# Side-chain swaps in an antibody Fv against N-alpha-acetyltransferase 40

The target was N-alpha-acetyltransferase 40 from an uncultured bacterium, possibly a single domain of it.

Target sequence: MDLITVRNSTESDYQYCYRITKINMFSYFTKYWWGWKSGCFRWDFVPEETYIILKNNRRIGFYTLIEKPDFFYINNIQITPPMIGKWIGSYIMKIIEKVAFESKIDSIRLEVFKENPAKKLYDRFNYETIEDKWKSVIMEKKII

Starting Fv, numbered sequentially along each chain: VH: QVQLQQSGPELEKPGASVKISCKASGYTGTHILMNWVKQSHGKSLEWIGLIKPYDGKTSYNQKFRGKATLTVDKSSSTAYMDLLSLTSEDSAVYFCARITGAKPKKVYWGSGTPVTVSS VL: DIELTQSPAIMSASPGEKVTMTCSASSSVYLLHWYQQKSGTSPKRWIYDASILLSGVPGRFSGSGSGNSYSLTISSVEAEDDATYYCQQVGRGTSTFGSGTKVEIK

The two are predicted to dock like this:
């Protein structure tokens, strides 16, 4: 496997994170959330909570991980479209779970649209639905 | 920028107790793991235990149960380790080391507190 | 508790040589890190999760392994690599450091 590294984001990563999120999520937001709203993404982008995934010094994706008292919340995971289907999602999930394990956090939570193929990734990682929100679900994995 | 200030060197007699401090500066966040590590002169690192300052939960190496007690003062952002019933085998440098929540790849170390136990 | 045994305890190398050291665990470990400690200083986390280099770690360093057998390799040592290297396992409730490998550069 080529060199994979992870770093914190900075403000200079905003446009990258915005662009790949829009590309990957536009259809879901149009269908279920009354459209894509770029201003909401700007407000939600917090560099200190966002991590860039690089392959051979090129950005291939990112994740945003928010610390709550009893769990970590995956606010966003995005993979650059050409890299989708190359096991990068599984690699990111393994990183997040090891981070939670060392941090002694009880669980990891996320929200995913029911129709999003990413839900199958979370199912394979033994995430379980804890709340059904009509078009999306909240899923949780206990880290013992 | 996170910096850890440890209390200065200690010279004690056998049977005494000592309290070592580790004060964080520039800290903001809810998930900190403060680890404590012993290093005797010319020897390897020994993990003593950790404390989670948010809720005070601790975990100890079995070897150090009854020897070390970890506490935290949230108002001053200071972690403490009490070493009890000192013997010459407790002579070492004691480090605090901080893992910050979602950033466990980077560990911030204190400069170390030498403790010397002499008869 | 999981014991970590490092080999060799001490080694010497000349600049440009390849150096490999090992960390063996008494049982399988989930999360293993490497640390570098120079004389008179605090340790620094060097390699995360067996193989991921920390920021600022030179590319001549690499790590590998899984289960109960891990190694750290320096492809071409430099004078600044003179240090002691420790492995650390992180378990569910406790953690263990290895015995250390001291690398001396001639």
């Amino acid at each position: 496997m080529d060199l994979i590294t992870v770093r914190n984001s900075t403000e200079s990563d905003y446009q990258y994170c915005y662009r790949i999120t829009k590309i990957n999520m536009f259809s879901y937001f149009t269908k279920y959330w009354w459209g894509w709203k770029s201003g909401c993404f700007r407000w939600d982008f917090v560099p200190e909570e966002t991590y860039i995934i690089l392959k051979n010094n090129r950005r291939i994706g990112f994740y945003t991980l928010i610390e709550k008292p009893d769990f970590f919340y995956i606010n966003n995971i995005q993979i650059t479209p050409p890299m989708i289907g190359k096991w990068i999602g599984s690699y990111i999930m393994k990183i997040i779970e090891k981070v939670a394990f060392e941090s002694k956090i009880d669980s990891i939570r996320l929200e995913v649209f029911k129709e999003n193929p990413a839900k199958k990734l979370y199912d394979r990682f033994n995430y379980e639905t804890i709340e059904d929100k009509w078009k999306s679900v909240i899923m949780e994995k206990k880290i013992i | 920028q996170v910096q850890l200030q440890q209390s200065g060197p200690e010279l004690e007699k056998p049977g005494a107790s000592v309290k070592i401090s580790c004060k964080a500066s520039g800290y903001t966040g809810t998930h900190i793991l403060m680890n404590w590590v012993k290093q005797s002169h010319g020897k390897s690192l020994e993990w003593i235990g950790l404390i989670k300052p948010y809720d005070g939960k601790t975990s100890y190496n079995q070897k150090f149960r009854g020897k070390a007690t970890l506490t935290v003062d949230k108002s001053s952002s200071t972690a403490y380790m009490d070493l009890l019933s000192l013997t010459s085998e407790d002579s070492a440098v004691y480090f605090c080391a901080r893992i910050t929540g979602a950033k466990p790849k980077k560990v911030y170390w204190g400069s170390g507190t030498p403790v010397t136990v002499s008869s | 508790d999981i014991e970590l045994t490092q080999s060799p305890a001490i080694m010497s190398a000349s600049p440009g040589e390849k150096v490999t050291m090992t960390c063996s665990a008494s049982s399988s470990v989930y999360l293993l890190h490497w640390y570098q400690q120079k004389s008179g200083t605090s340790p620094k986390r060097w390699i995360y999760d067996a193989s991921i280099l920390l920021s600022g770690v030179p590319g001549r360093f690499s790590g590998s392994g899984s289960g109960n057998s891990y190694s750290l390799t320096i492809s071409s040592v430099e004078a600044e690599d003179d240090a002691t290297y420790y492995c650390q396992q992180v378990g569910r409730g406790t953690s263990t450091f290895g015995s250390g490998t001291k690398v001396e550069i001639k």

All structures and binding outcomes described here were computed, and none was measured.

## Heavy-chain L33D / light-chain L31G

The first trial paired heavy-chain L33D with light-chain L31G, and computed binding fell far below that of the parent, here the starting design. Heavy-chain L33 (CDR-H1) had packed against target S103 and K104, and light-chain L31 (CDR-L1) against target K98 and E102. The variant could not be placed reliably. Losing nonpolar cover at either site may have been responsible.

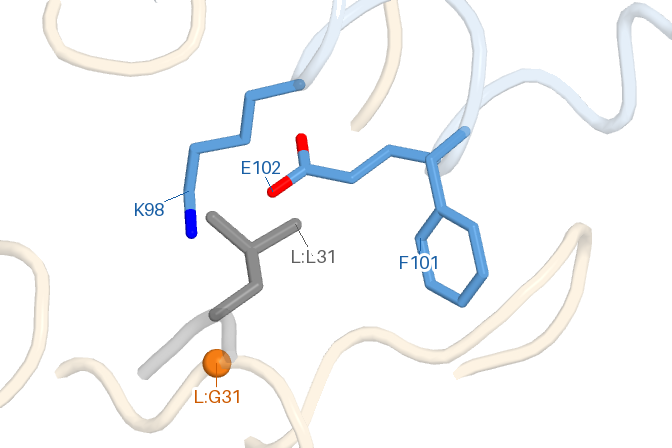
Light-chain L31G near target K98, F101 and E102, with the old side chain gray, the new one orange and target residues blue. The close-ups each come from a single predicted structure, whose polar contacts are dashed; the text counts only contacts that most of the models share.

## Heavy-chain Y54L

Heavy-chain Y54L, in CDR-H2, gave a much poorer predicted binder. The tyrosine had rested on P69 in a target loop, and no dependable complex emerged with leucine. Aromatic rings stack well on proline, which a branched aliphatic group probably could not reproduce.

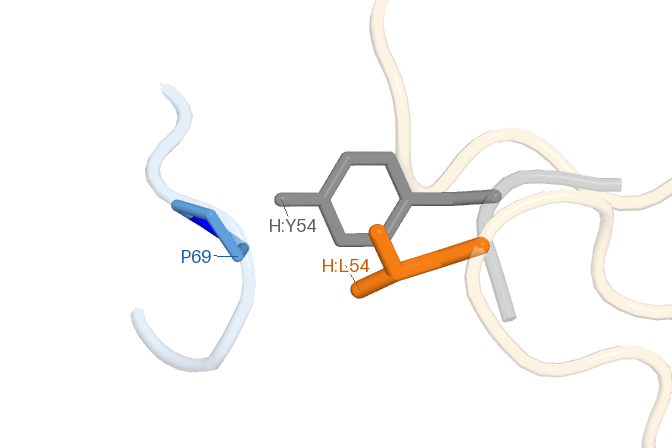
Heavy-chain Y54L beside target P69.

## Light-chain Y30D/V90H

Light-chain Y30D/V90H came out far behind in the prediction. Y30 (CDR-L1) had lain against K98 and F101 of a target helix, and V90 (CDR-L3) against target E102. The variant's binding mode was uncertain. Either the lost aromatic surface or crowding by histidine could account for the result.

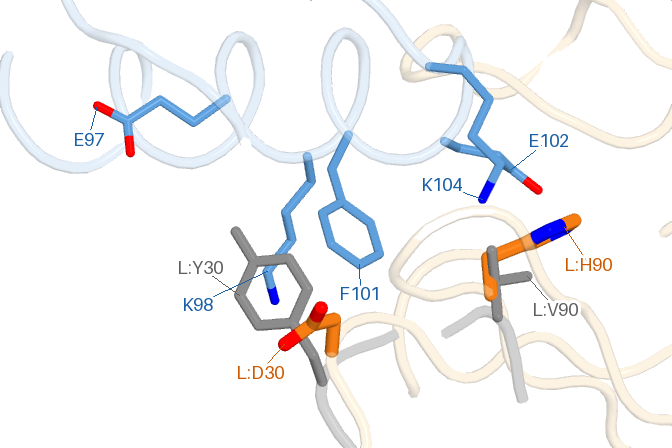
Light-chain Y30D/V90H, overlaid on the parent's pose, with target E97, K98, F101, E102 and K104.

## Light-chain L31Q

On its own, light-chain L31Q was predicted to weaken binding greatly. Leucine's contacts with target K98 and E102 gave way to an unresolved pose. Although both target residues are charged, their side chains have hydrocarbon stems, which leucine apparently covered better than a polar amide could.

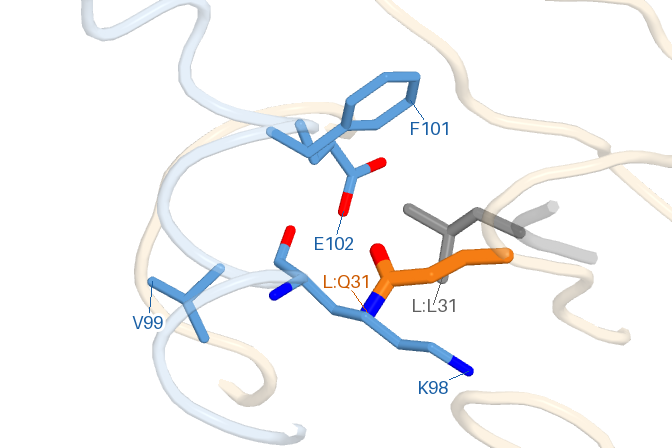
Light-chain L31Q, superimposed on the parent's pose, near target K98, V99, F101 and E102.

## Heavy-chain H31F

Heavy-chain H31F left predicted affinity about level, and the parent was retained. In CDR-H1, histidine had packed on target E67, K68, P69, F72 and I105 and hydrogen-bonded to the backbone of K68 and P69. Phenylalanine, whose ring cannot make such bonds, held no consistent contact. Heavy-chain G101 and A102 also lost backbone hydrogen bonds to target S103 and E67, respectively, while heavy-chain L50 gained packing on target K104. The contacts do not explain why these losses cost so little.

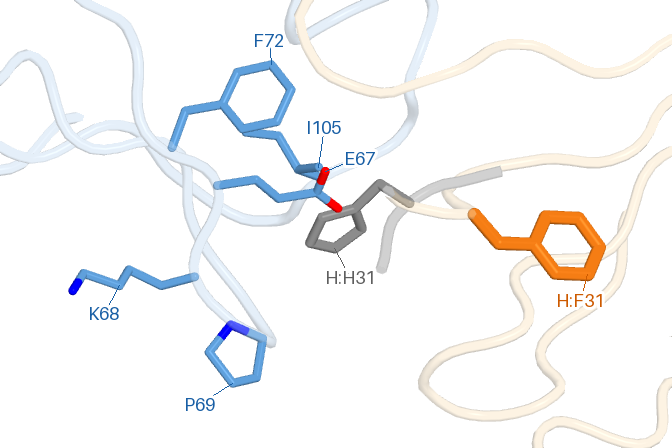
Heavy-chain H31F with target E67, K68, P69, F72 and I105.

## Heavy-chain T30I/P104A

With heavy-chain T30I/P104A, computed binding went up, and the variant became the parent. In CDR-H1, T30 had only grazed target E67, whereas isoleucine packed on target K68 and P69. In CDR-H3, P104 had brushed target V99, and alanine made no lasting contact. Added packing or a less constrained loop might have helped, but this trial could not separate them.

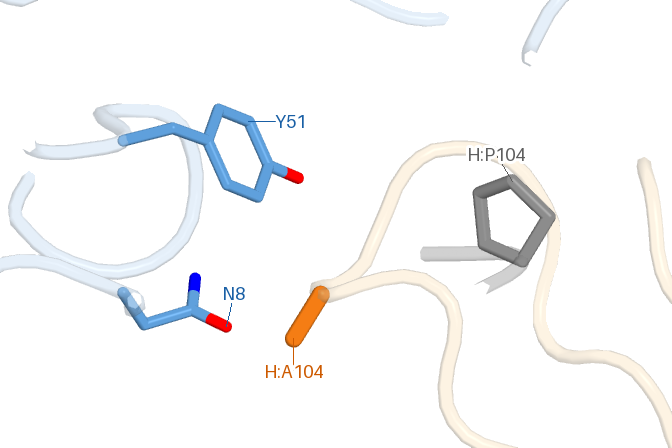
Heavy-chain P104A near target N8 and Y51, with the old binder laid onto the new pose.

## Heavy-chain I30T

The reversion heavy-chain I30T made little difference to computed binding, so the parent kept I30. Isoleucine's packing on target K68 and P69 dwindled to glancing contacts with these residues and E67. That packing thus seemed dispensable, pointing to P104A as the source of the earlier gain, perhaps by freeing the CDR-H3 backbone.

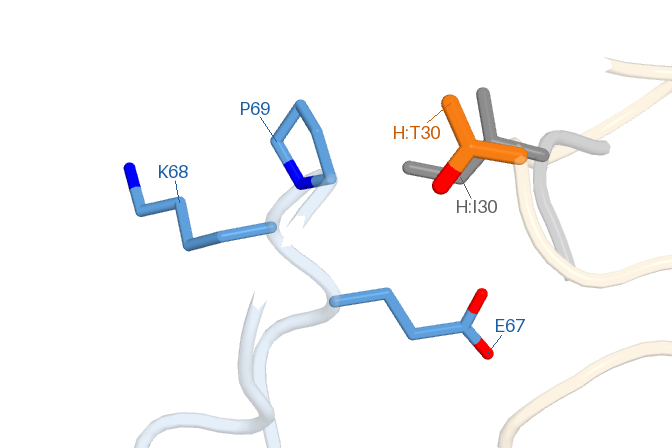
Heavy-chain I30T beside target E67, K68 and P69.

## Heavy-chain L50K/K52R

Predicted affinity was far lower for heavy-chain L50K/K52R. In the parent's CDR-H2, L50 had lightly touched target K104, and K52 target S103 and K104. No reliable pose was found afterwards. Extra positive charge near a target lysine may have been repulsive, although neither swap was tested alone.

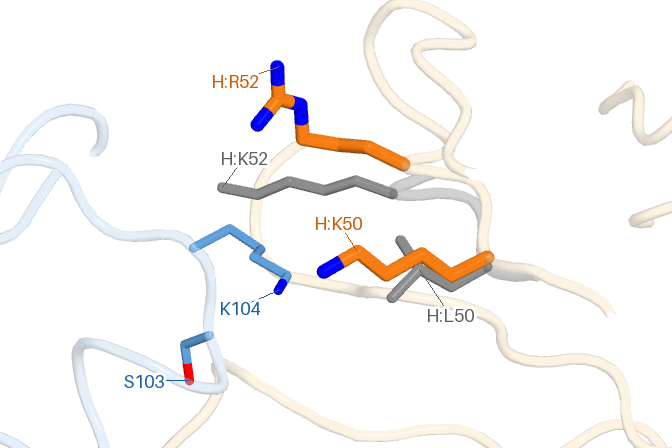
Heavy-chain L50K/K52R, overlaid on the parent's pose, near target S103 and K104.

## Heavy-chain L33G/A102E

Heavy-chain L33G/A102E was a far poorer predicted binder. L33 had covered target S103 and K104, while A102 in CDR-H3 had nestled against the target's strand residues L65, E67 and F72, its backbone hydrogen-bonded to E67. The variant had no well-defined pose. Glycine removed a packing side chain, and glutamate brought bulk and like charge toward target E67, so either could have been harmful.

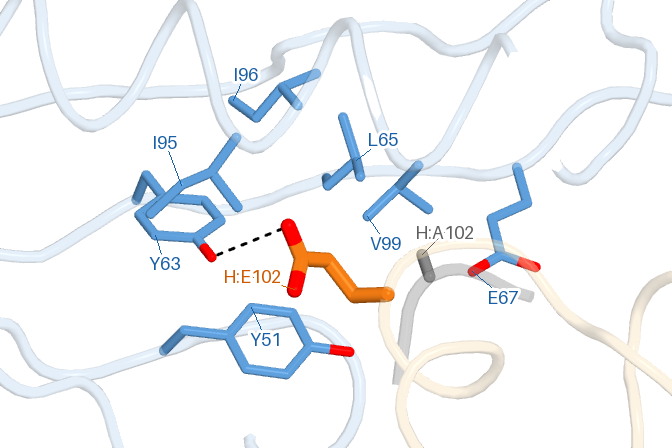
Heavy-chain A102E among target Y51, Y63, L65, E67, I95, I96 and V99.

## Heavy-chain K103R

Heavy-chain K103R, in CDR-H3, sent computed binding sharply down. The parent's lysine had only skimmed target N8, E48 and Y51, yet the arginine variant could not be positioned with confidence. Charge was conserved, and such light contacts do not explain so large a loss.

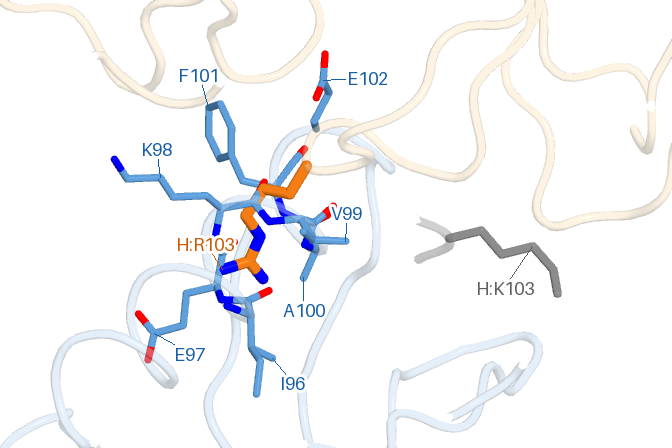
Heavy-chain K103R, superimposed on the parent's pose, with target residues I96 through E102.

## Heavy-chain T100D

Heavy-chain T100D came out ahead in the prediction and was carried forward. Threonine and aspartate alike made only marginal contact with target E67, so the contacts offer no explanation. An indirect effect on the shape or charge of the lysine-rich CDR-H3 is possible.

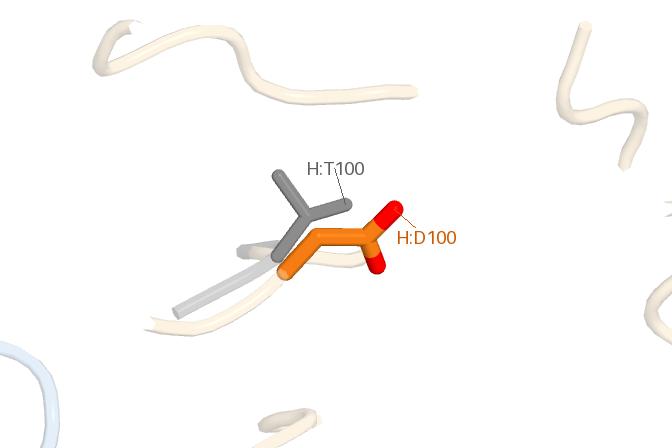
Heavy-chain T100D, with no target residue close enough to be drawn.

## Light-chain G93A

Predicted affinity was essentially unchanged by light-chain G93A, which was not adopted. This CDR-L3 position lay just within reach of target K104 before and after, and neighbouring light-chain R92 gained packing on target F101. There seemed to be room for a methyl group but little benefit from it.

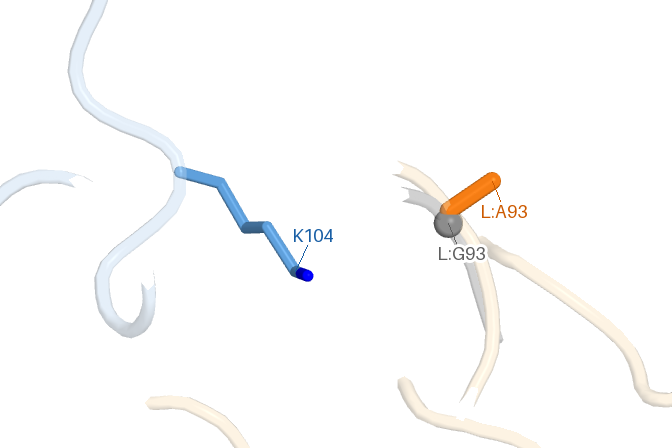
Light-chain G93A beside target K104.

## Heavy-chain I30F/A104G

Heavy-chain I30F/A104G finished about even with the parent in the prediction and was set aside. Phenylalanine kept isoleucine's packing on target E67, K68 and P69 and added a hydrogen bond from its own backbone to E67. Glycine grazed target Y51, where alanine had made no stable contact. Heavy-chain K52 also gained hydrogen bonds to the backbone of target S103 and K104. Unless the swaps offset each other, both positions appeared tolerant.

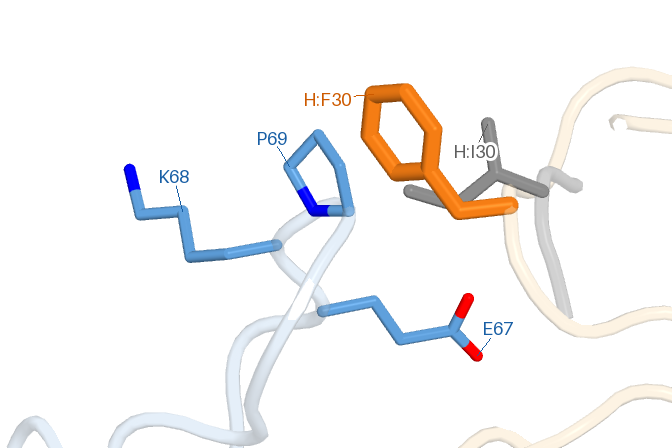
Heavy-chain I30F with target E67, K68 and P69.

## Heavy-chain L33W

Heavy-chain L33W was predicted to weaken binding substantially. Tryptophan preserved leucine's packing on target S103 and K104 and added a hydrogen bond to the S103 backbone, but the pose shifted. Heavy-chain L50 gained packing on target K104, while heavy-chain H31 lost its contact with target F72. Hydrogen bonds from heavy-chain K105 to target Y63 and from the light-chain Y30 backbone to target K98 also disappeared. The large indole probably fitted only by displacing the rest of the interface.

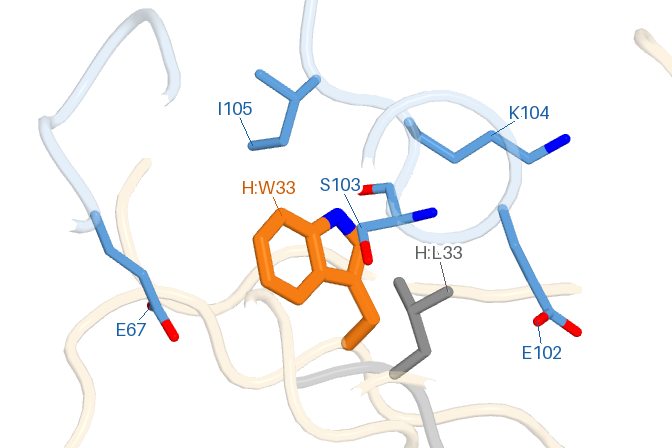
Heavy-chain L33W near target E67, E102, S103, K104 and I105.

## Heavy-chain D100K / light-chain L31D

Computed binding went down steeply when heavy-chain D100K was combined with light-chain L31D. D100 had scarcely reached target E67, whereas L31 had packed on target K98 and E102. No trustworthy pose remained. The earlier L31Q result suggested that losing the leucine could suffice, leaving the effect of the heavy-chain charge reversal unknown.

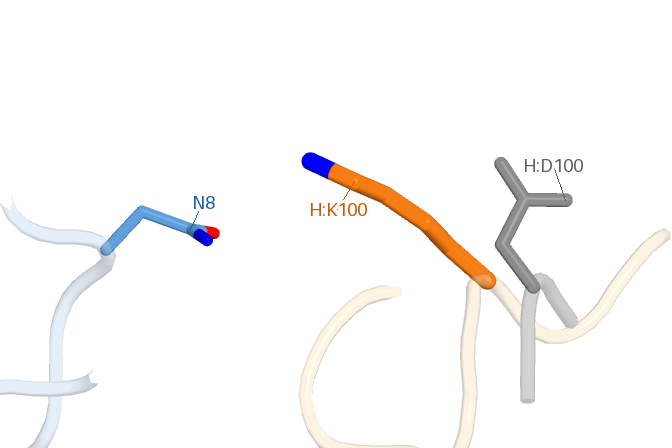
Heavy-chain D100K, overlaid on the parent's pose, near target N8.

## Heavy-chain K105I

Heavy-chain K105I, in CDR-H3, was a better predicted binder and replaced the parent. Lysine had packed on target V6 and hydrogen-bonded to target Y63. Isoleucine gave up that bond but packed on both V6 and V99 of the target, and light-chain I52 gained contact with target V6. A nonpolar side chain presumably suited this hydrophobic meeting of strand and helix better than a charged one.

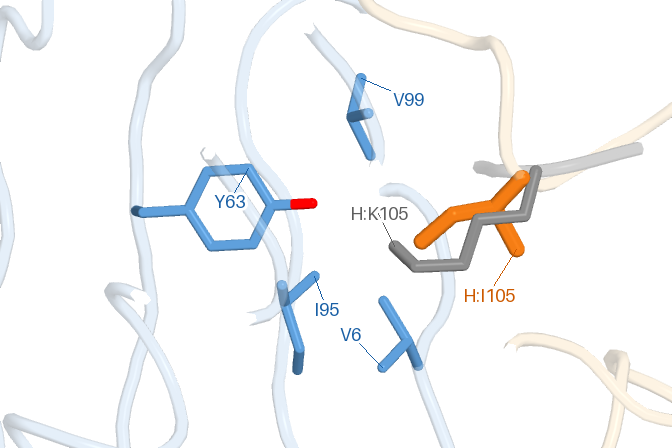
Heavy-chain K105I among target V6, Y63, I95 and V99.

## The resulting design and the target's preferences

The best design carried heavy-chain T30I/T100D/P104A/K105I with an unchanged light chain. Its predicted binding was far stronger than that of the starting Fv, and its interface was modelled with confidence.

Final sequence: VH: QVQLQQSGPELEKPGASVKISCKASGYTGIHILMNWVKQSHGKSLEWIGLIKPYDGKTSYNQKFRGKATLTVDKSSSTAYMDLLSLTSEDSAVYFCARIDGAKAIKVYWGSGTPVTVSS VL: DIELTQSPAIMSASPGEKVTMTCSASSSVYLLHWYQQKSGTSPKRWIYDASILLSGVPGRFSGSGSGNSYSLTISSVEAEDDATYYCQQVGRGTSTFGSGTKVEIK

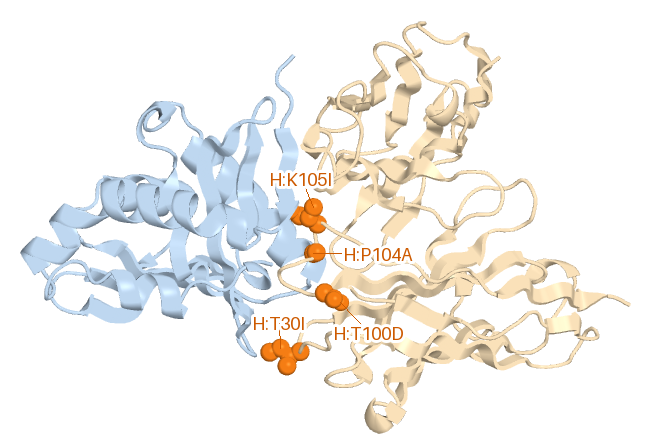
The whole final complex, with the target pale blue, the binder pale orange and side chains that differ from the start as orange spheres.

The predictions favored nonpolar cover and complementary charge along the target helix bearing K98, F101 and E102. Leucine at light-chain 31 had direct support, while light-chain Y30 and V90 were tested only together. Light-chain D49 and R45, never varied, formed salt bridges with target K98 and E102, respectively, and light-chain H33 hydrogen-bonded to E102. Nearby, target S103 and K104 appeared to suit a medium-sized hydrophobic residue, leucine, at heavy-chain 33.

In CDR-H3, the predictions favored isoleucine at heavy-chain 105 against target V6 and V99, aspartate over threonine at 100, lysine over arginine at 103, and a small residue in place of proline at 104. Heavy-chain G101 and A102 supplied backbone hydrogen bonds, the former to target S103 and the latter to target Y51 and E67. Tyrosine was preferred to leucine at heavy-chain 54, although its contact with target P69 was not prominent in the final model. Heavy-chain 30 and 31 and light-chain 93 tolerated the swaps tried.

The predictions argued most clearly against glutamine at light-chain 31, tryptophan at heavy-chain 33, leucine at heavy-chain 54 and arginine at heavy-chain 103. Less certainly, because the swaps came in pairs, they disfavored extra positive charge facing target K104 and acidic residues at packed positions such as heavy-chain 33 and 102 or light-chain 30 and 31.